Interviewer: Let's begin with the two chains. The target is gamma-interferon-inducible lysosomal thiol reductase from Petrosaviidae, possibly just one domain of it: MASSRFFVFSFLLLFASTSAIESSKVSVAVYYESLCPYCSNFIVNYLAKIFDAGLIDIVDLKMIPYGNAKIKPNGTISCQHGPNECLLNTIEACAISVWPELLEFQYAEQTDSLQPPHKYVPWVVVNGQPLYEDYENVQSYICKAYEGEPSKACEELPLITTPEAKANQEHRVSRAKMIMAPVQQADKHDF
The binder is a 64-residue minibinder, and its starting sequence is: MDELFEELFDLAKKIMKYYDGKVPKEEVKKDFEKIKKKHKFNDQQMKLLLIVYILHFFSQNKKK
Where on the target does it sit?

Designer: Mostly on helices. The target offers a greasy surface built from Ile43, Val44, Leu47, Leu88, Ile91, Ala95 and Ile96, with Met63 on a strand and Trp99 on a loop. Polar spots interrupt it: Asp57, Asp60, Glu92 and some exposed backbone around Val59 and Leu61. The binder covers this mainly with its helices 1 and 3. Every structure and every verdict here is computed, and no experiment stands behind any of it.

Interviewer: The first mutant has two swaps, phenylalanine 41 to leucine and isoleucine 51 to arginine. What do the old residues do?

Designer: The binder's Phe41, on a loop, packs against the target's Phe51. Its Ile51, on helix 3, nestles among the target's Met63, Glu92 and Ile96. The mutant is predicted to diminish binding, so the starting design stays the best so far. The prediction gives no reliable placement for the new side chains. A likely reason is that arginine brings charge and bulk to a largely greasy spot, though the loop swap may contribute.

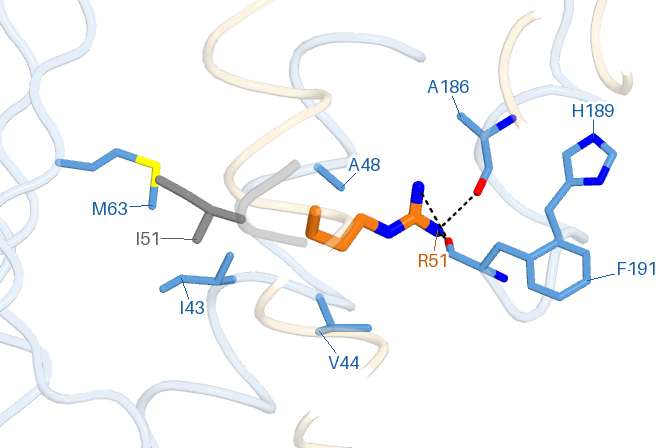
Isoleucine 51 to arginine on the binder, with the old side chain in gray, the new one in orange and target residues, including Met63, in blue. The close-ups each come from a single predicted structure, whose polar contacts are dashed; some don't hold up in repeat predictions, and the text doesn't count them.

Interviewer: Next, three swaps: isoleucine 15 to leucine, glutamine 45 to lysine and lysine 62 to valine.

Designer: Ile15, on helix 1, packs on the target's Ile91, Cys94 and Ala95. Gln45, on helix 3, rests on the target's Phe51 and Ile56, while Lys62, near the tail, has no steady contact. Predicted affinity is essentially unchanged, and the swaps are not carried forward. Leu15 keeps Ile91 and Ala95, Lys45 loosens its hold, and Val62 finds the target's Leu35. Perhaps small gains and losses cancel.

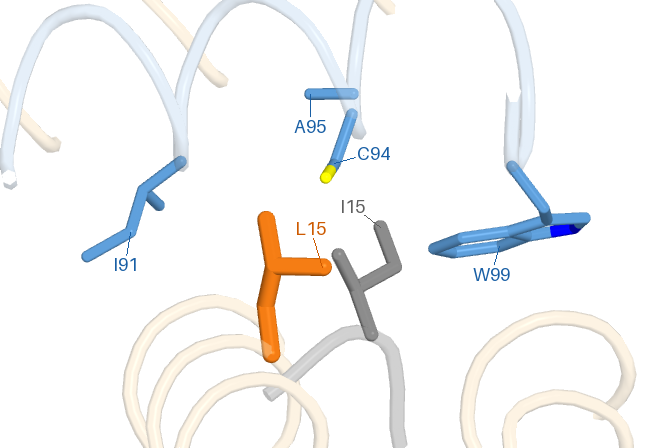
Isoleucine 15 to leucine on the binder, beside the target's Ile91, Cys94, Ala95 and Trp99.

Interviewer: Then methionine 46 to leucine, lysine 47 to glutamine and histidine 56 to threonine, all on helix 3.

Designer: Met46 has no steady contact. Lys47 hydrogen-bonds to the target's backbone at Ile96 and packs there too, and His56 leans on the target's Ile179. This mutant is expected to be a stronger binder, and it becomes the best design so far. Gln47 now reaches the backbone of both Ala95 and Ile96, whereas Thr56 has only a loose contact with Val44. The extra hydrogen bond may help, but three swaps arrive together and the credit can't be divided.

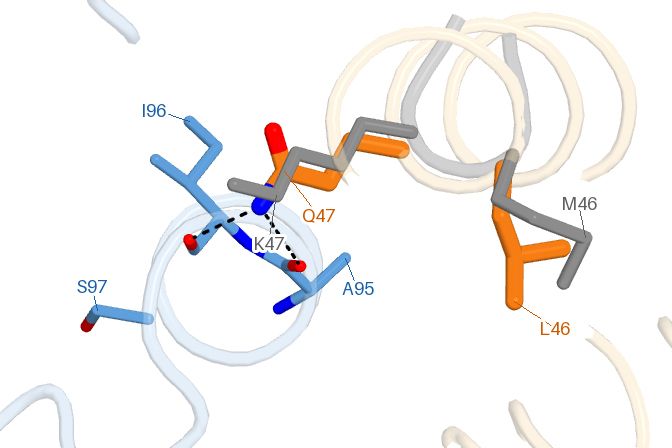
Lysine 47 to glutamine and methionine 46 to leucine on the binder, near the target's Ala95, Ile96 and Ser97.

Interviewer: The next mutant puts lysine back at 47 and adds leucine 55 to tryptophan and phenylalanine 58 to arginine.

Designer: Gln47 holds the backbone of the target's Ala95 and Ile96. Leu55 packs on its Ser34, Ser40 and Ile43, and Phe58 on its Leu88. The predicted effect is strongly negative, so the previous design stands. No trustworthy arrangement emerges for the new residues. Tryptophan's size and arginine's charge both seem poor matches for the surfaces they replace, but the swaps aren't separated.

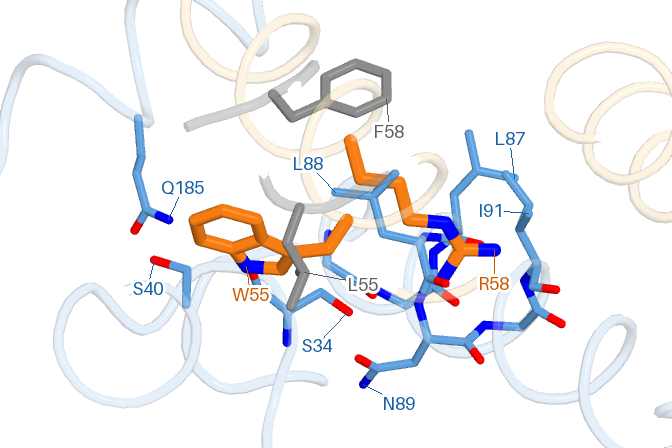
Leucine 55 to tryptophan and phenylalanine 58 to arginine, laid onto the earlier design's pose, near the target's Ser34, Ser40 and Leu88.

Interviewer: Now a single swap, phenylalanine 41 to tyrosine.

Designer: Phe41 is the loop residue touching the target's Phe51. Predicted affinity barely moves, and the best design so far keeps its phenylalanine. Tyr41 has no steady contact with the target at all. Since nothing else changes, the contact with Phe51 appears to contribute little on its own.

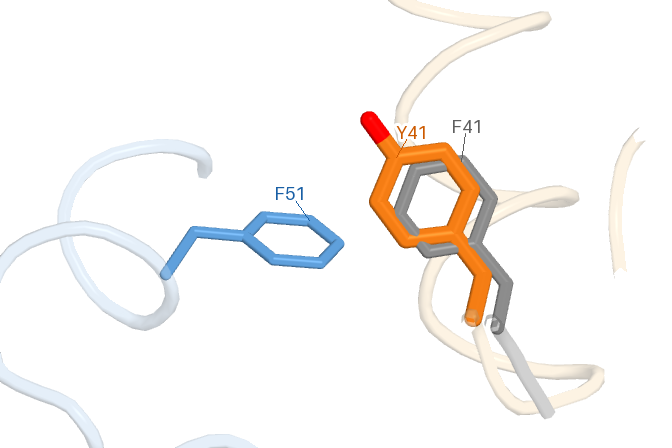
Phenylalanine 41 to tyrosine on the binder, facing the target's Phe51.

Interviewer: Another single swap, on helix 1: tyrosine 19 to valine.

Designer: Tyr19 packs on the target's Leu87 and Thr90. With valine, the mutant is predicted to boost binding, and it becomes the best design so far. Val19 keeps Thr90 but gives up Leu87. The binder shifts slightly, Asn42 gains a hydrogen bond to the target's Asp57, and Phe58 loses its packing on Leu88. A compact, wholly greasy side chain may simply suit this spot better than a bulky one with a hydroxyl.

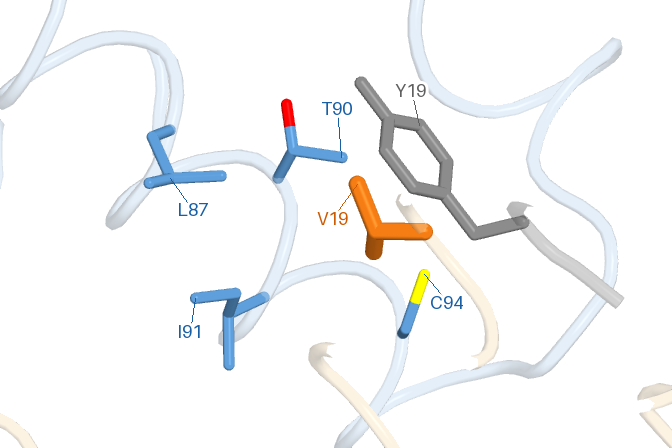
Tyrosine 19 to valine on the binder, near the target's Leu87, Thr90, Ile91 and Cys94.

Interviewer: Three more together: isoleucine 15 to lysine, methionine 16 to leucine and leucine 55 to isoleucine.

Designer: Ile15 packs on the target's Ile91, Cys94 and Ala95, with Met16 also on Ile91. Leu55 sits against Ser34 and Ile43. This mutant is expected to be a much weaker binder and is dropped. Its new contacts can't be read with any confidence. The likeliest culprit is the lysine, which sets a charge against a greasy patch, though the other two swaps aren't cleared.

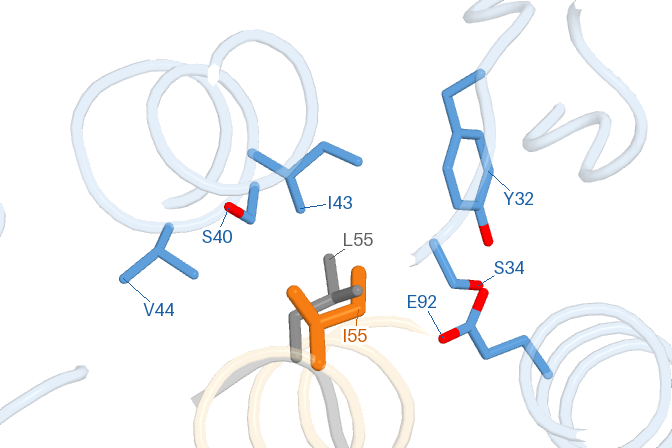
Leucine 55 to isoleucine, laid onto the earlier design's pose, near the target's Ser34, Ser40, Ile43 and Val44.

Interviewer: What about lysine 25 to methionine with leucine 48 to isoleucine?

Designer: Lys25, on helix 2, packs along the target's Trp99. Leu48, on helix 3, touches its Leu47, Ile50 and Leu61. Predicted affinity decreases, and the best design so far is unchanged. Met25 moves to Val98, while Ile48 keeps Leu61, adds Met63 and loses the other two. The pose shifts, and the binder's Phe41 and Asn42 lose their partners, Phe51 and Asp57. Isoleucine's different shape may fit less well at 48, but the pair can't be split.

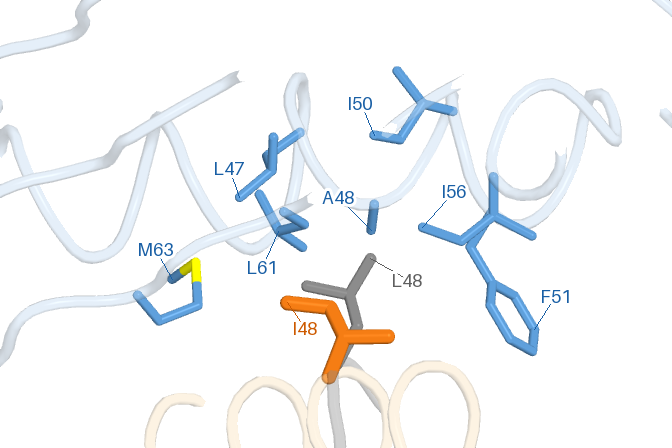
Leucine 48 to isoleucine on the binder, among the target's Leu47, Ile50, Leu61 and Met63.

Interviewer: Next is phenylalanine 41 to glutamine with glutamine 44 to glutamate.

Designer: Phe41 rests on the target's Phe51. The side chain of Gln44 hydrogen-bonds to the target's backbone at Ile56, Val59 and Leu61. Here the predicted effect is sharply negative, and neither swap is kept. Gln41 has no steady contact, and Glu44 ends up close to the target's Asp60. Two negative charges repel, which probably accounts for much of the loss.

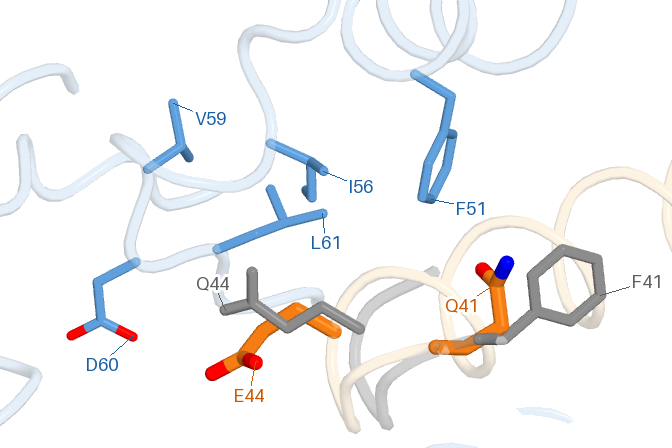
Glutamine 44 to glutamate and phenylalanine 41 to glutamine on the binder, near the target's Phe51, Ile56, Val59 and Asp60.

Interviewer: Position 44 again, this time glutamine to tyrosine, with aspartate 2 to methionine and phenylalanine 41 to leucine.

Designer: Gln44 has those same backbone hydrogen bonds, Phe41 has Phe51, and Asp2 touches nothing steadily. The mutant is predicted to diminish binding, so it goes no further. Tyr44 packs on the target's Ile56, Asp60 and Leu61, but the hydrogen bonds to the backbone are gone. Leu41 still meets Phe51, and Met2 remains without a contact. Losing glutamine's polar grip is a plausible reason.

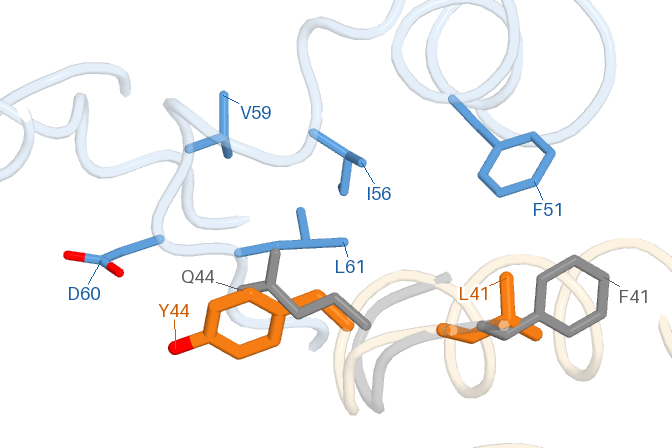
Glutamine 44 to tyrosine and phenylalanine 41 to leucine on the binder, near the target's Phe51, Ile56, Asp60 and Leu61.

Interviewer: And phenylalanine 41 to histidine with phenylalanine 58 to tryptophan?

Designer: Phe41 packs on the target's Phe51, while Phe58 now makes only glancing contact with its Leu88. This too is expected to be a weaker binder, and the best design so far holds its place. Yet Trp58 gains packing on the target's Leu35, Asn84 and Leu88, and His41 keeps Phe51. The pose shifts and Asn42 loses Asp57, but the contacts don't clearly explain the result.

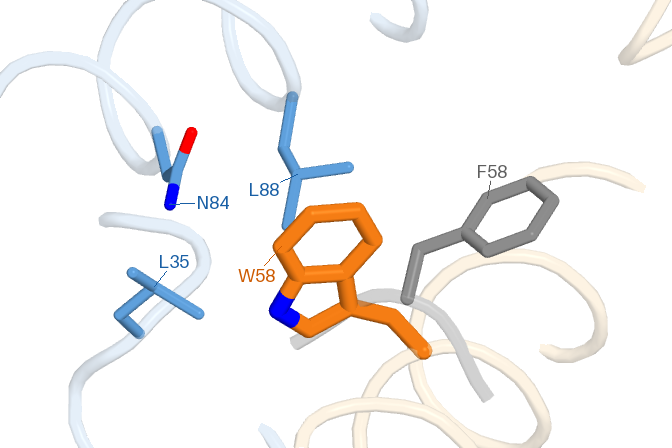
Phenylalanine 58 to tryptophan on the binder, near the target's Leu35, Asn84 and Leu88.

Interviewer: The next pair is asparagine 42 to threonine and leucine 48 to arginine.

Designer: Asn42 hydrogen-bonds to the target's Asp57, and Leu48 packs on its Leu47, Ile50 and Leu61. Predicted affinity decreases by a wide margin, and both swaps are discarded. Neither new side chain has a dependable position. Arginine's charge looks out of place among those greasy neighbors, although the loss of asparagine may matter as well.

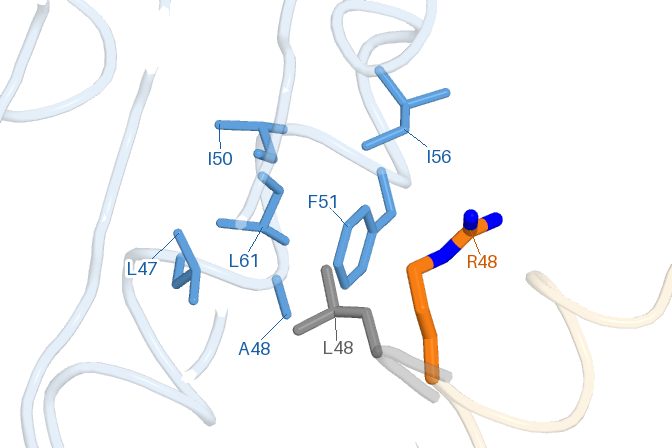
Leucine 48 to arginine on the binder, among the target's Leu47, Ile50, Phe51 and Leu61.

Interviewer: Position 48 once more, leucine to phenylalanine, alongside phenylalanine 9 to valine and phenylalanine 58 to histidine.

Designer: Leu48 has the same three greasy neighbors, Phe58 brushes the target's Leu88, and Phe9 has no steady contact. The predicted effect is negative, and the design before it remains the reference. Phe48 actually touches more of the target: Ile43, Leu47, Ala48, Leu61 and Met63. His58 packs on Leu35 and Leu88. Meanwhile the pose shifts, Asn42 loses Asp57 and the binder's Val52 loses Val44. Phenylalanine may be too large for this spot.

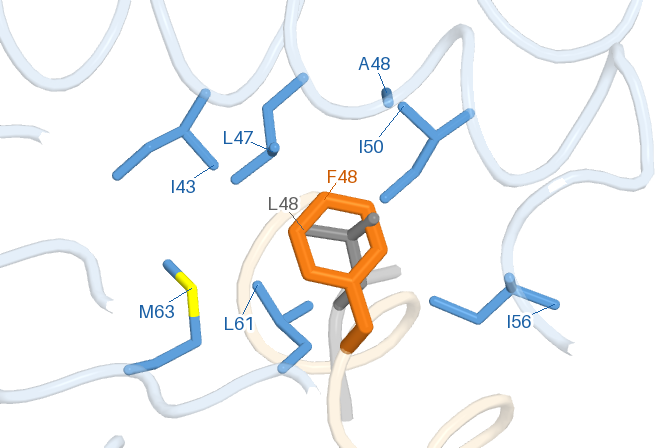
Leucine 48 to phenylalanine on the binder, among the target's Ile43, Leu47, Ala48, Leu61 and Met63.

Interviewer: Now tyrosine 53 to glutamine, phenylalanine 57 to lysine and serine 59 to aspartate.

Designer: These sit lightly on the target. Tyr53 has no steady contact, Phe57 grazes Val183, and Ser59 grazes Ser34, Leu35 and Leu88. Predicted binding stays about level, and the swaps aren't adopted. Gln53 and Lys57 make no steady contacts, and Asp59 only skims Ser40. Asn42 loses Asp57, while Phe58 regains Leu88. Residues with so little contact probably have little to lose.

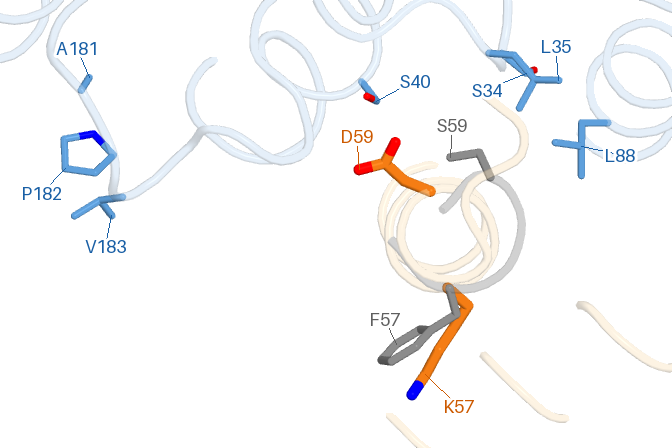
Phenylalanine 57 to lysine and serine 59 to aspartate on the binder, near the target's Ser40, Leu88 and Val183.

Interviewer: Then tyrosine 53 to tryptophan with isoleucine 54 to arginine.

Designer: Tyr53 has no steady partner, and Ile54 packs on the target's Glu92. The mutant is predicted to diminish binding severely, so the best design so far stays put. The new pair can't be placed reliably. On charge alone, arginine near Glu92 might look attractive, but that attraction evidently doesn't rescue the prediction. The contacts can't say which swap does the damage.

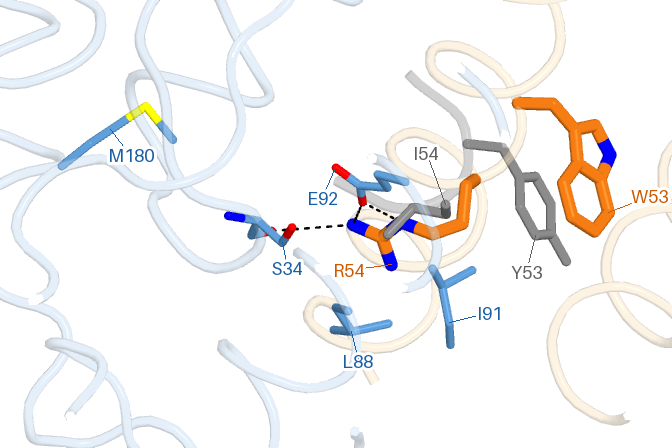
Isoleucine 54 to arginine and tyrosine 53 to tryptophan on the binder, near the target's Leu88, Ile91 and Glu92.

Interviewer: Glutamine 47 to lysine comes back, now by itself.

Designer: Gln47 hydrogen-bonds to the backbone of the target's Ile96 and packs on that residue. Alone, the swap is expected to give a weaker binder, so glutamine stays. Lys47 keeps both contacts, and elsewhere Phe58 packs on Leu88 and Ser59 hydrogen-bonds to Ser40. Nothing in those contacts explains the drop, but it does isolate a preference for glutamine at 47.

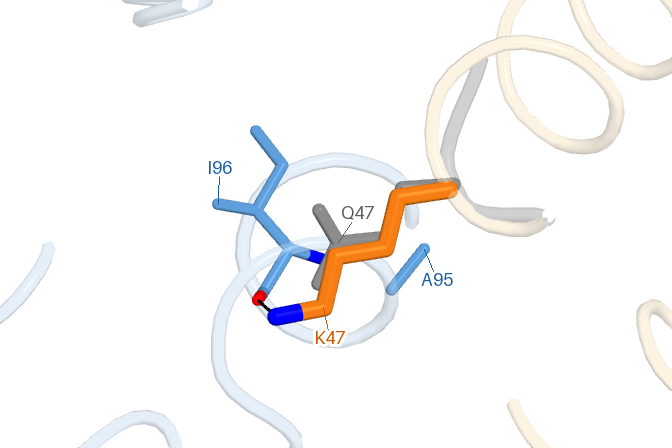
Glutamine 47 to lysine on the binder, beside the target's Ala95 and Ile96.

Interviewer: Next, lysine 25 to valine and glutamine 45 to tyrosine.

Designer: Lys25 lies against the target's Trp99, and Gln45 against its Phe51 and Ile56. Predicted affinity decreases, and neither swap is retained. Val25 still meets Trp99, and Tyr45 keeps both neighbors while adding a hydrogen bond to the target's Asp52. However, the pose shifts: Phe41 loses Phe51, Asn42 loses Asp57 and Leu48 loses Leu47. The bulkier tyrosine may disturb its surroundings.

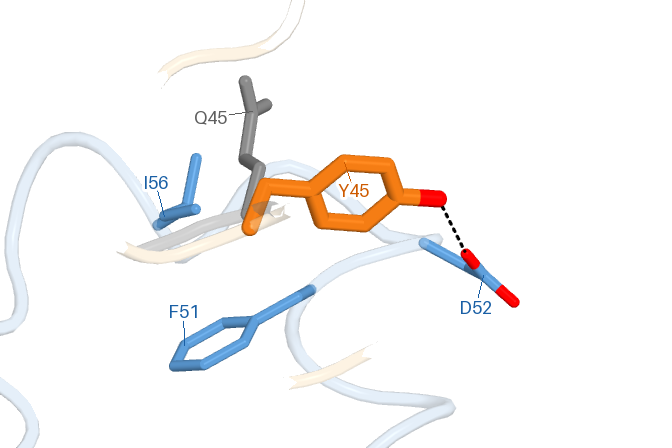
Glutamine 45 to tyrosine on the binder, near the target's Phe51, Asp52 and Ile56.

Interviewer: And serine 59 to lysine with lysine 62 to valine?

Designer: Ser59 only grazes the target's Ser34, Leu35 and Leu88, and Lys62 has no steady contact. The mutant is predicted to boost binding and becomes the best design so far. Lys59 hydrogen-bonds to the target's Ser40 and packs on Leu88, while Val62 packs on Asn84, Leu87 and Leu88. A longer side chain at 59 and a greasy one at 62 may make better use of this edge, though their shares are unknown.

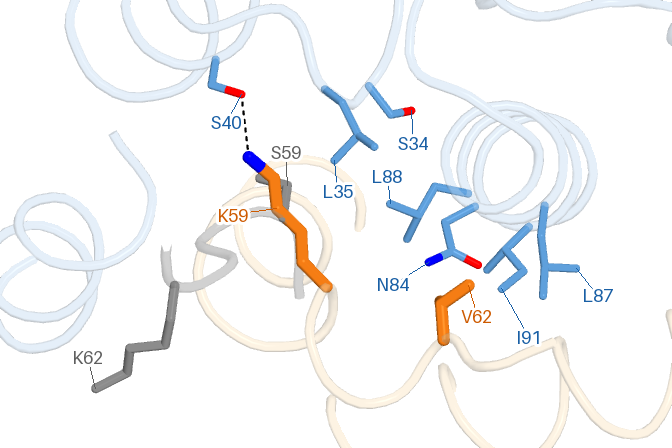
Serine 59 to lysine and lysine 62 to valine on the binder, near the target's Ser40, Asn84, Leu87 and Leu88.

Interviewer: Which design stands at the end?

Designer: That one. It carries Val19, Leu46, Gln47, Thr56, Lys59 and Val62, and it is predicted to bind far more strongly than the start. Its sequence is: MDELFEELFDLAKKIMKYVDGKVPKEEVKKDFEKIKKKHKFNDQQLQLLLIVYILTFFKQNVKK

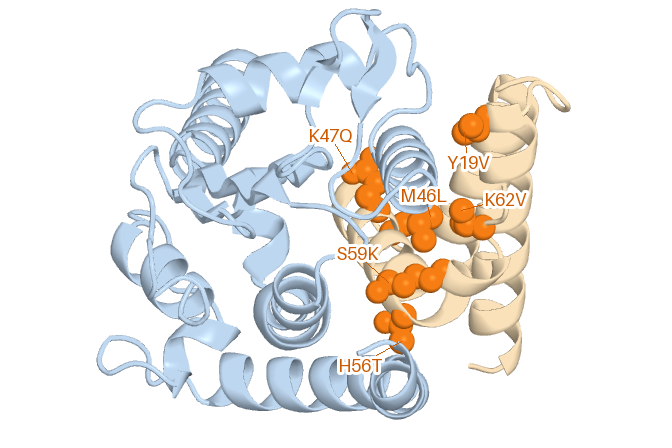
The whole final complex, with the target in pale blue, the binder in pale orange and the side chains that differ from the start as orange spheres.

Interviewer: So what does this target want from a binder?

Designer: The predictions favor a greasy core on helices 1 and 3. Ile15, Leu48, Ile51, Ile54 and Leu55 carry much of it. Every mutant that puts a charge at 15, 48, 51 or 54 is predicted to lose, always with other swaps present. Shape seems to matter too: isoleucine and phenylalanine at 48, and tryptophan and isoleucine at 55, all appear in losing mutants. Leucine at 15 seems tolerable.

Two preferences are isolated by single swaps: valine over tyrosine at 19, and glutamine over lysine at 47. At 44, a neutral side chain that can hydrogen-bond to the target's backbone looks best. Glutamate there risks repulsion from Asp60, and tyrosine gives up those bonds, though both tests also alter 41.

Position 41 tolerates tyrosine. At the edge, lysine 59 and valine 62 work as a pair; valine 62 in an earlier mixture brings no clear gain. Finally, avoid simply counting contacts: larger side chains at 45, 48 and 58 add some, yet the mutants carrying them are still predicted to bind less well.